# Side-chain replacements in a nanobody against a D-serine deaminase-like protein

The target is a D-serine deaminase-like pyridoxal phosphate-dependent protein from Rhizobiaceae.

Target sequence, possibly a single domain: MTRKRELSSPTPAETFVPAVSFTGYPDGKTPVQFIAGVESAPVSAEFAQLMREKGLVSTPEGDL

Starting nanobody, numbered sequentially along the chain: QVQLQESGGGLVQAGGSLRLSCAASERISSNYAMGWFRQGPGKEREFAAAIRWSDGITYYADSVKGRFTISRDNDKNTVYLQMNSLKPDDTAVYYCAADKNAGKGFVIHERTFDYWGQGTQVTVSS

Here is the predicted structure of the unmutated complex.
């Protein structure tokens, strides 16, 4: 291995289940409707983490 | 921490125009988005318009698209909402709001906005 190259950061690789319905722009331009309780289409890990930080991802009580 | 002050509300006849201003108490960094929500009588607060500070990309609710224009003045830490072709249904308290971390995406939901002004009343008479 003469070098290590990581994949581009914003590659869609993660889904989440929205806690509420909302309109998002995962690429900053294209509207995507996110529906409460319905698993999302793949988005970047960064966007998914931002949604978690903003409280928009369902976190079932007692996640067991 | 960031304080937002709206101005420019008032009474206007249908078909008229108003321009709202919202000044932030501190310099707005590039990771912010700023915008406007509104709450009409007996209604839930709803998104109207926003601008992403990093690149100036604008977002509008369908109900105001083509009639309202959001803009900014970076030097004054101020966002503006030009409201044209006003209708009685536009009657609401208009709230300035700021999202301190819009990230590389954007989300339209009041839950994602960290700072809120006290609101300014816009009344559109028929």
């Amino acid at each position: 291995m003469t070098r290590k190259r990581e994949l581009s950061s914003p590659t869609p690789a993660e889904t989440f289940v929205p806690a509420v319905s909302f309109t998002g722009y995962p690429d900053g331009k294209t509207p995507v409707q996110f529906i409460a309780g319905v698993e999302s289409a793949p988005v970047s890990a960064e966007f998914a983490q931002l949604m978690r930080e903003k409280g928009l991802v369902s976190t079932p009580e007692g996640d067991l | 921490q960031v304080q937002l002050q709206e101005s420019g509300g008032g009474l206007v006849q249908a078909g008229g125009s108003l321009r709202l201003s919202c000044a932030a108490s501190e310099r707005i960094s590039s990771n912010y988005a700023m915008g406007w929500f509104r709450q009409g009588p007996g209604k839930e607060r709803e998104f109207a318009a926003a601008i992403r500070w990093s690149d100036g990309i604008t977002y509008y609710a369908d109900s105001v698209k083509g009639r309202f224009t959001i803009s900014r003045d970076n030097d004054k830490n101020t966002v503006y909402l030009q409201m044209n072709s006003l209708k009685p249904d536009d009657t609401a308290v208009y709230y300035c709001a700021a999202d301190k971390n819009a990230g590389k995406g954007f989300v339209i939901h009041e839950r994602t906005f960290d700072y809120w002004g006290q609101g300014t009343q816009v009344t559109v008479s028929s």

All structures and binding effects described here are computed predictions, and none has been measured.

Design 1. The starting nanobody, our current lead, receives p.Gly105Asp in its CDR3 loop, where the glycine grazes target Tyr25, Pro26, Gly28 and Phe47. Owing to this replacement, the complex is predicted to weaken. No reliable binding geometry emerges, so we can only guess that a carboxylate suits this largely nonpolar patch poorly.

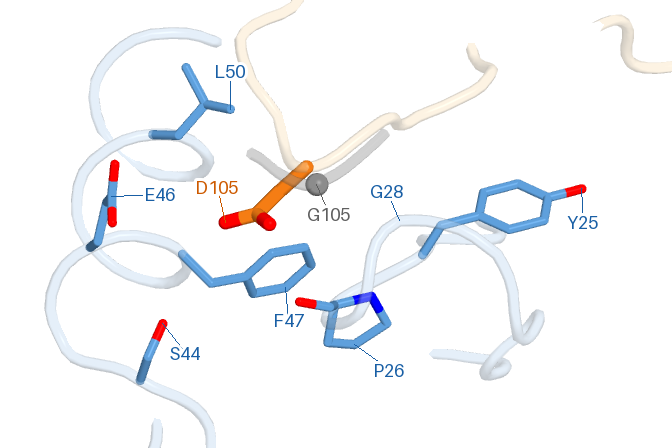
Binder p.Gly105Asp, with the old residue in gray, the new one in orange, and target residues including Tyr25, Pro26 and Phe47 in blue. Dashes in these pictures mark polar contacts in a single prediction; the text counts only contacts that most of the models share.

Design 2. In CDR3, p.Gly103Ala/p.Val107Tyr replaces a glycine that brushes target Leu50 and a valine nestled against target Phe22, Phe47, Met51 and Leu56. As long as this pair is included, the binder is expected to underperform the current lead. Its placement is uncertain. Tyrosine may crowd the valine's site, but the two effects cannot be separated.

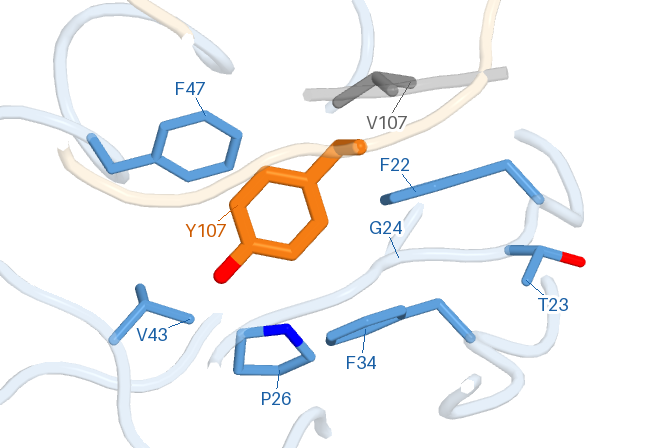
Binder p.Val107Tyr with target Phe22, Thr23 and Phe47.

Design 3. The pair p.Gly105Asp/p.Phe106Leu revisits the aspartate and alters its neighbor, which rests against target Tyr25 and shares a backbone hydrogen bond with it. Binding drops, according to the model. The geometry is again unresolved, and because the aspartate is unfavorable alone, leucine's effect is unknown.

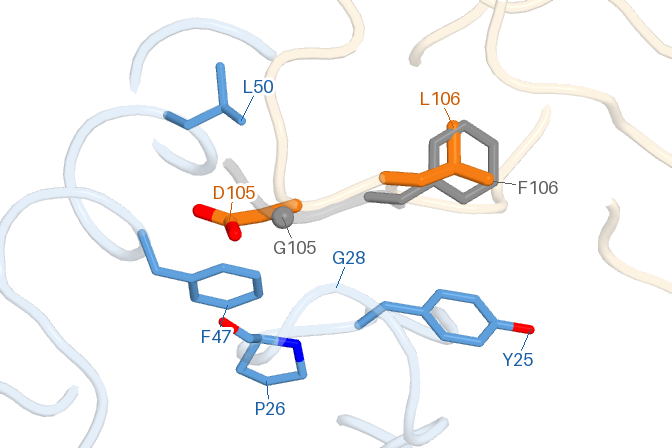
Binder p.Gly105Asp/p.Phe106Leu with target Tyr25, Pro26 and Phe47.

Design 4. With p.Val107Ser/p.Ile108Glu, two nonpolar CDR3 residues turn polar. The valine sits among target Phe22, Phe47, Met51 and Leu56, while the isoleucine touches target Tyr25 and pairs backbones with target Thr23. The model suggests that these replacements leave affinity far higher, and this becomes the current lead. Ser107 still touches target Phe22 and Met51. Glu108 keeps the isoleucine's contacts, leans on target Thr23 and adds a hydrogen bond to target Tyr25. That bond plausibly helps, although neither replacement is tested alone.

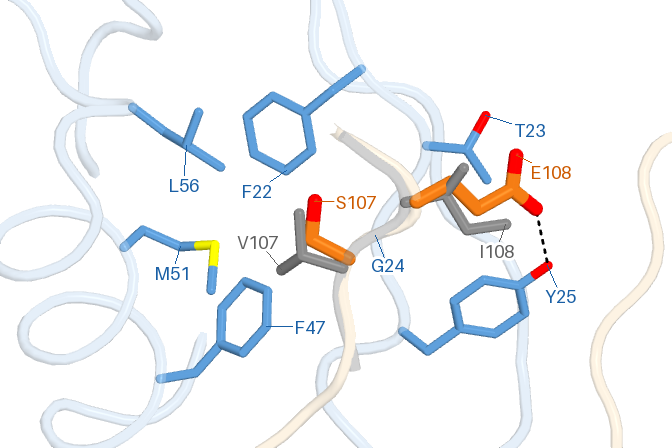
Binder p.Val107Ser/p.Ile108Glu with target Phe22, Thr23, Tyr25 and Met51.

Design 5. Next, p.Ser107Asn enlarges the serine beside target Phe22 and Met51. Against the current lead, predicted binding is about equivalent, so serine stays. Asparagine touches the same residues, suggesting that either compact polar side chain fits.

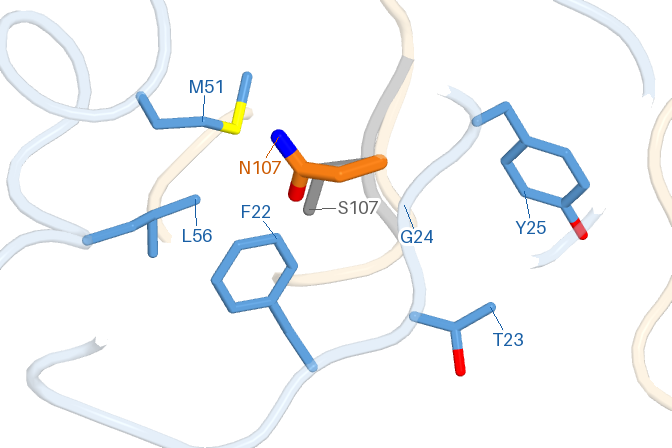
Binder p.Ser107Asn with target Phe22 and Met51.

Design 6. The pair p.Tyr59Ser/p.Lys104Tyr spans two loops. In CDR2, Tyr59 lies against target Tyr25 and Gly28 and hydrogen-bonds to the latter's backbone; in CDR3, Lys104 touches target Glu46. Owing to these replacements, the modelled complex weakens. Tyr104 still meets target Glu46, but Ser59 reaches only target Tyr25. Either the lost hydrogen bond or the lost positive charge near glutamate could contribute.

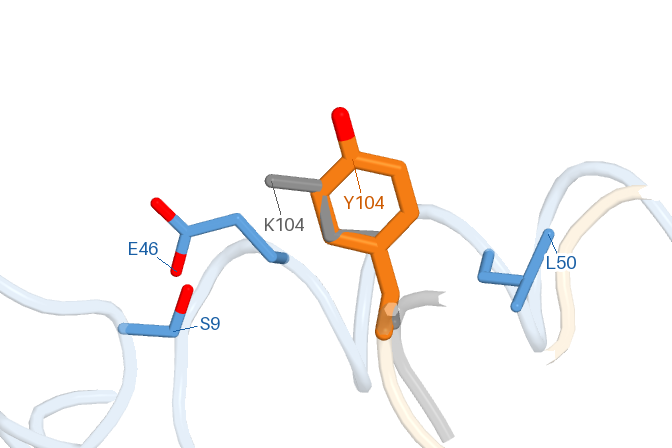
Binder p.Lys104Tyr with target Glu46 and Leu50.

Design 7. Here p.Tyr59Arg changes only the tyrosine spanning target Tyr25 and Gly28. As long as it is included, the binder is predicted to trail the current lead. Arginine retains the Tyr25 contact and the hydrogen bond, yet binder Asp99 and Thr112 lose their bonds to target Lys54. A flexible, charged chain may seat the binder differently from a rigid ring.

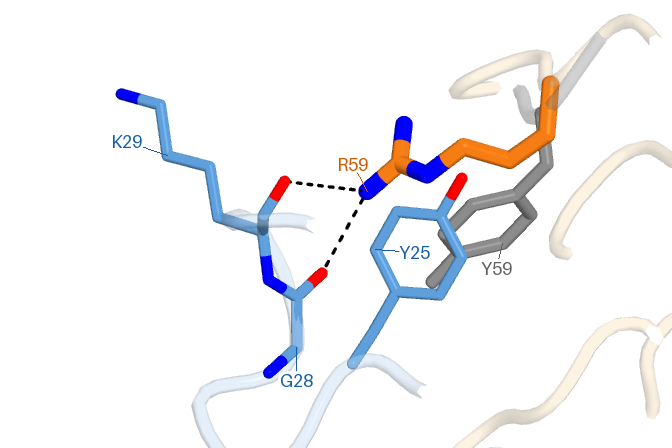
Binder p.Tyr59Arg with target Tyr25, Gly28 and Lys29.

Design 8. In p.Ile57Lys/p.Glu108Leu, the outgoing CDR2 isoleucine touches target Lys29, and the glutamate bonds to target Thr23 and Tyr25. With this pair, computed binding falls. Leu108 keeps the backbone pairing, but its side chain cannot hydrogen-bond to target Tyr25. Lys57 meets target Gly28 and Lys29, bringing like charges together. Either change could be costly, as could the accompanying loss of bonds to target Lys54.

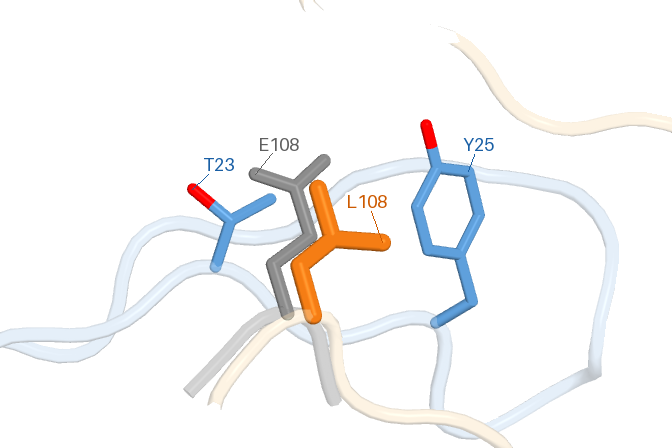
Binder p.Glu108Leu with target Thr23 and Tyr25.

Design 9. The pair p.Ile57Met/p.Arg111Pro replaces the same isoleucine and a CDR3 arginine that touches target Leu56 and hydrogen-bonds to the backbone of target Gly55. The model puts affinity far lower than before. Met57 still reaches target Lys29, whereas Pro111 makes no lasting contact. Proline is the likelier cause, since it gives up that packing and constrains the loop's backbone.

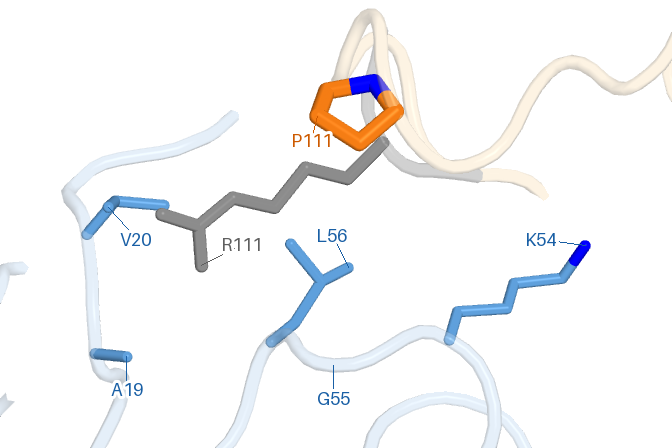
Binder p.Arg111Pro with target Gly55 and Leu56.

Design 10. With p.Tyr59Leu, a branched side chain replaces the ring contacting target Tyr25 and Gly28. Compared with the current lead, predicted binding is much weaker. Leucine touches only target Tyr25, and binder Ile57 parts from target Lys29. Hydrophobicity alone apparently cannot substitute for tyrosine's reach and hydroxyl.

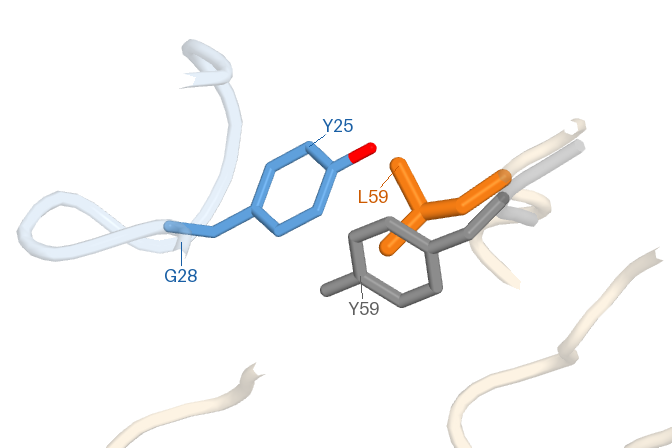
Binder p.Tyr59Leu with target Tyr25 and Gly28.

Design 11. The pair p.Tyr59Ser/p.Ser107Phe shrinks that tyrosine and enlarges the serine beside target Phe22 and Met51. Owing to these replacements, the complex is expected to weaken greatly. Phe107 adds contacts with target Phe47, Leu50 and Lys54, but Ser59 scarcely reaches target Tyr25, and binder Glu108 no longer rests on it. The extra packing may come at the expense of the fit around Tyr25.

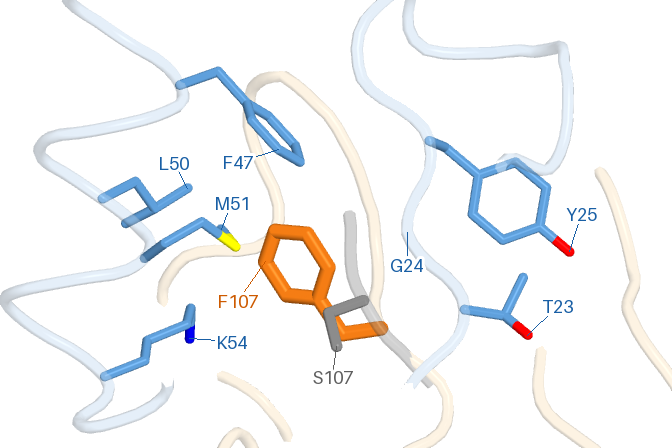
Binder p.Ser107Phe with target Phe47, Leu50, Met51 and Lys54.

Design 12. The replacement p.Gly105Phe puts a ring where glycine only skims target Tyr25, Pro26, Phe47 and Leu50. As long as it is included, the binder is predicted to outbind the current lead, so it is carried forward. Phe105 lies against target Pro26 and the target helix at Glu46, Phe47 and Leu50, while binder Lys104 gains a salt bridge to that glutamate. The ring probably covers underused nonpolar surface, which would also explain aspartate's poor showing here.

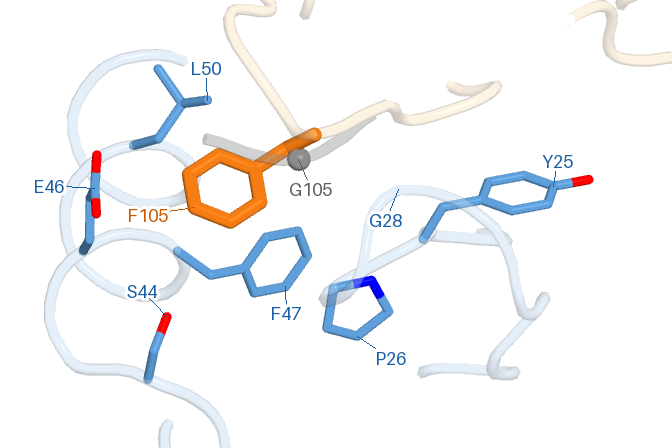
Binder p.Gly105Phe with target Pro26, Glu46, Phe47 and Leu50.

Design 13. Next, p.Arg111Tyr replaces the arginine contacting target Gly55 and Leu56. Binding holds about steady, per the model, and arginine stays. Tyrosine gives up the hydrogen bond but rests on target Val20 and Leu56, so packing may compensate.

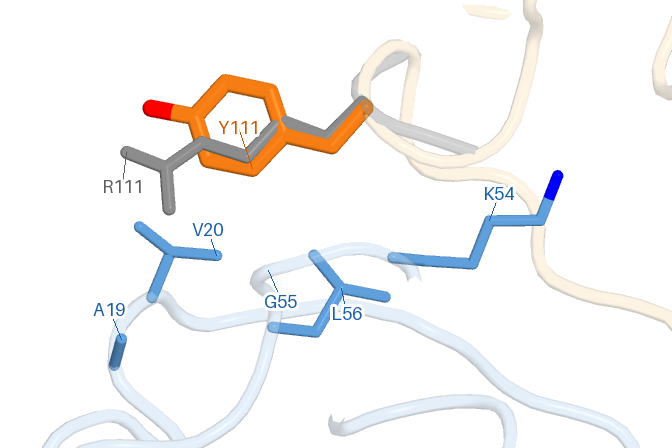
Binder p.Arg111Tyr with target Val20, Gly55 and Leu56.

Design 14. In p.Arg52Phe/p.Thr112Leu, the outgoing CDR2 arginine grazes target Gly28. The CDR3 threonine touches target Lys54 and Leu56, with a backbone hydrogen bond to the lysine. The model suggests that the pair lowers affinity. Phe52 finds no stable partner, and Leu112 keeps the packing without the bond. The larger leucine may displace the backbone, though its effect is not isolated.

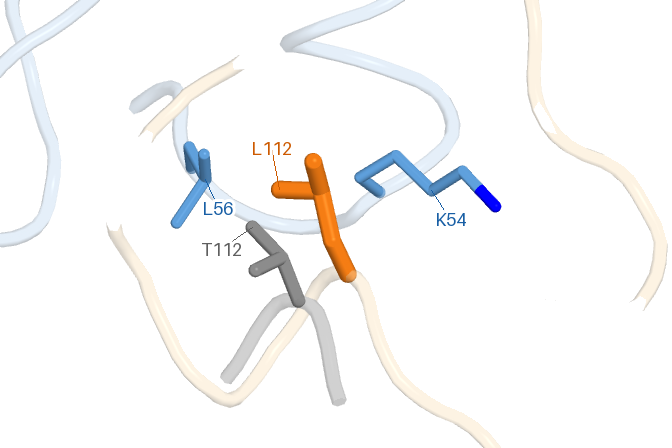
Binder p.Thr112Leu with target Lys54 and Leu56.

Design 15. The pair p.Asp99Tyr/p.Asp114Val replaces two CDR3 aspartates, each salt-bridged to target Lys54. Relative to the current lead, computed binding is far weaker. Tyr99 has no persistent contact, and Val114 only brushes the lysine. Leaving this positive charge without either acidic partner is the likely cost.

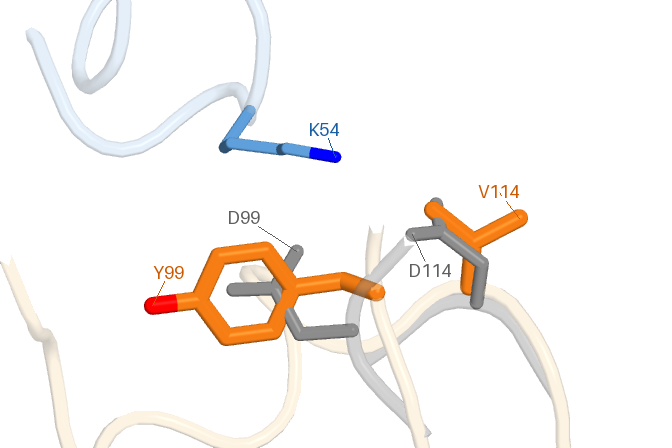
Binder p.Asp99Tyr/p.Asp114Val with target Lys54.

Design 16. With p.Arg111Lys/p.Thr112Ala, the two residues lying along target Lys54, Gly55 and Leu56 change together. The complex is predicted to stay about as stable as before, and the current lead stands. Lys111 touches target Gly55 and Leu56, and Ala112 preserves the backbone bond to target Lys54, which may matter more than threonine's side chain. Binder Asp114 loses its salt bridge without evident net cost.

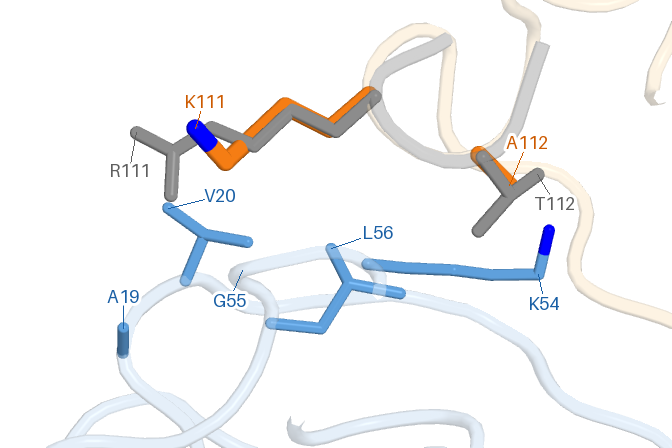
Binder p.Arg111Lys/p.Thr112Ala with target Lys54, Gly55 and Leu56.

Design 17. The replacement p.Phe106Tyr adds a hydroxyl to the residue that packs and pairs backbones with target Tyr25. As long as it is included, the binder is expected to fall far behind the current lead. Tyr106 keeps both interactions, so its own contacts do not explain the result. The binder may shift, since its Tyr59 and Phe105 lose packing with target Gly28 and Leu50, respectively, and its Asp99 loses the salt bridge to target Lys54.

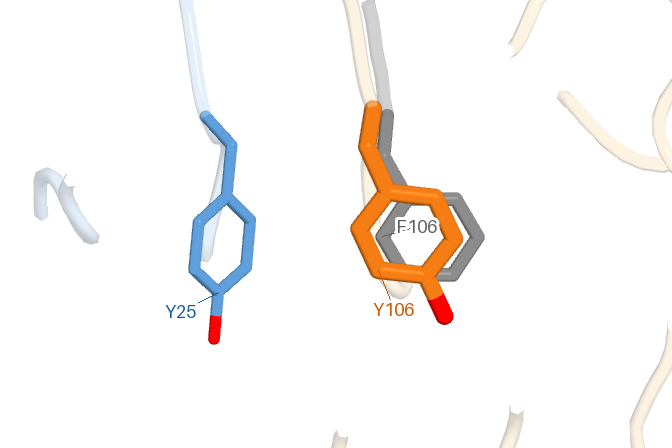
Binder p.Phe106Tyr with target Tyr25.

The best overall is design 12, which carries p.Gly105Phe/p.Val107Ser/p.Ile108Glu. It is predicted to bind far better than the starting nanobody, with a confidently modelled interface.

Final sequence: QVQLQESGGGLVQAGGSLRLSCAASERISSNYAMGWFRQGPGKEREFAAAIRWSDGITYYADSVKGRFTISRDNDKNTVYLQMNSLKPDDTAVYYCAADKNAGKFFSEHERTFDYWGQGTQVTVSS

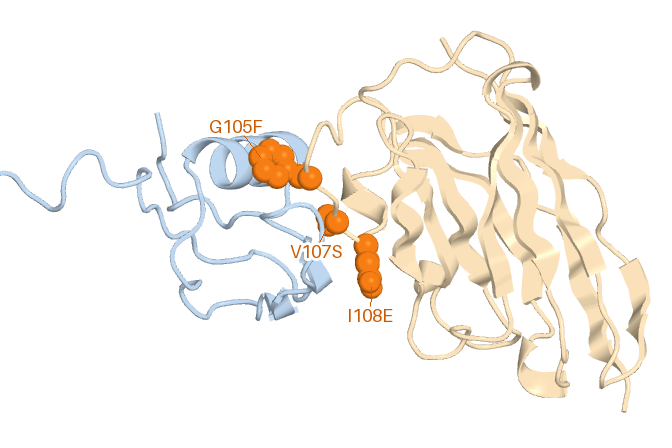
The whole final complex, with the target in pale blue, the binder in pale orange and side chains that differ from the start as orange spheres.

The predictions favor a binder whose CDR3 backbone, at positions 106 and 108, pairs with the target strand at Tyr25 and Thr23, while binder Tyr59, Phe106 and Glu108 gather around target Tyr25. They also favor an aromatic ring at binder position 105 against the target helix, with Lys104 near target Glu46, and a compact polar residue at 107 alongside Glu108. Target Lys54 appears to need acidic company, supplied by binder Asp99 and Asp114, and a backbone bond from a small residue at 112. Binder position 111 tolerates several side chains that reach target Leu56.

The predictions argue against replacing binder Tyr59, placing aspartate at 105, adding a hydroxyl at 106, or removing both acids at 99 and 114. Large rings at 107, proline at 111 and leucine at 108 or 112 also look unfavorable, although each appears only alongside another replacement.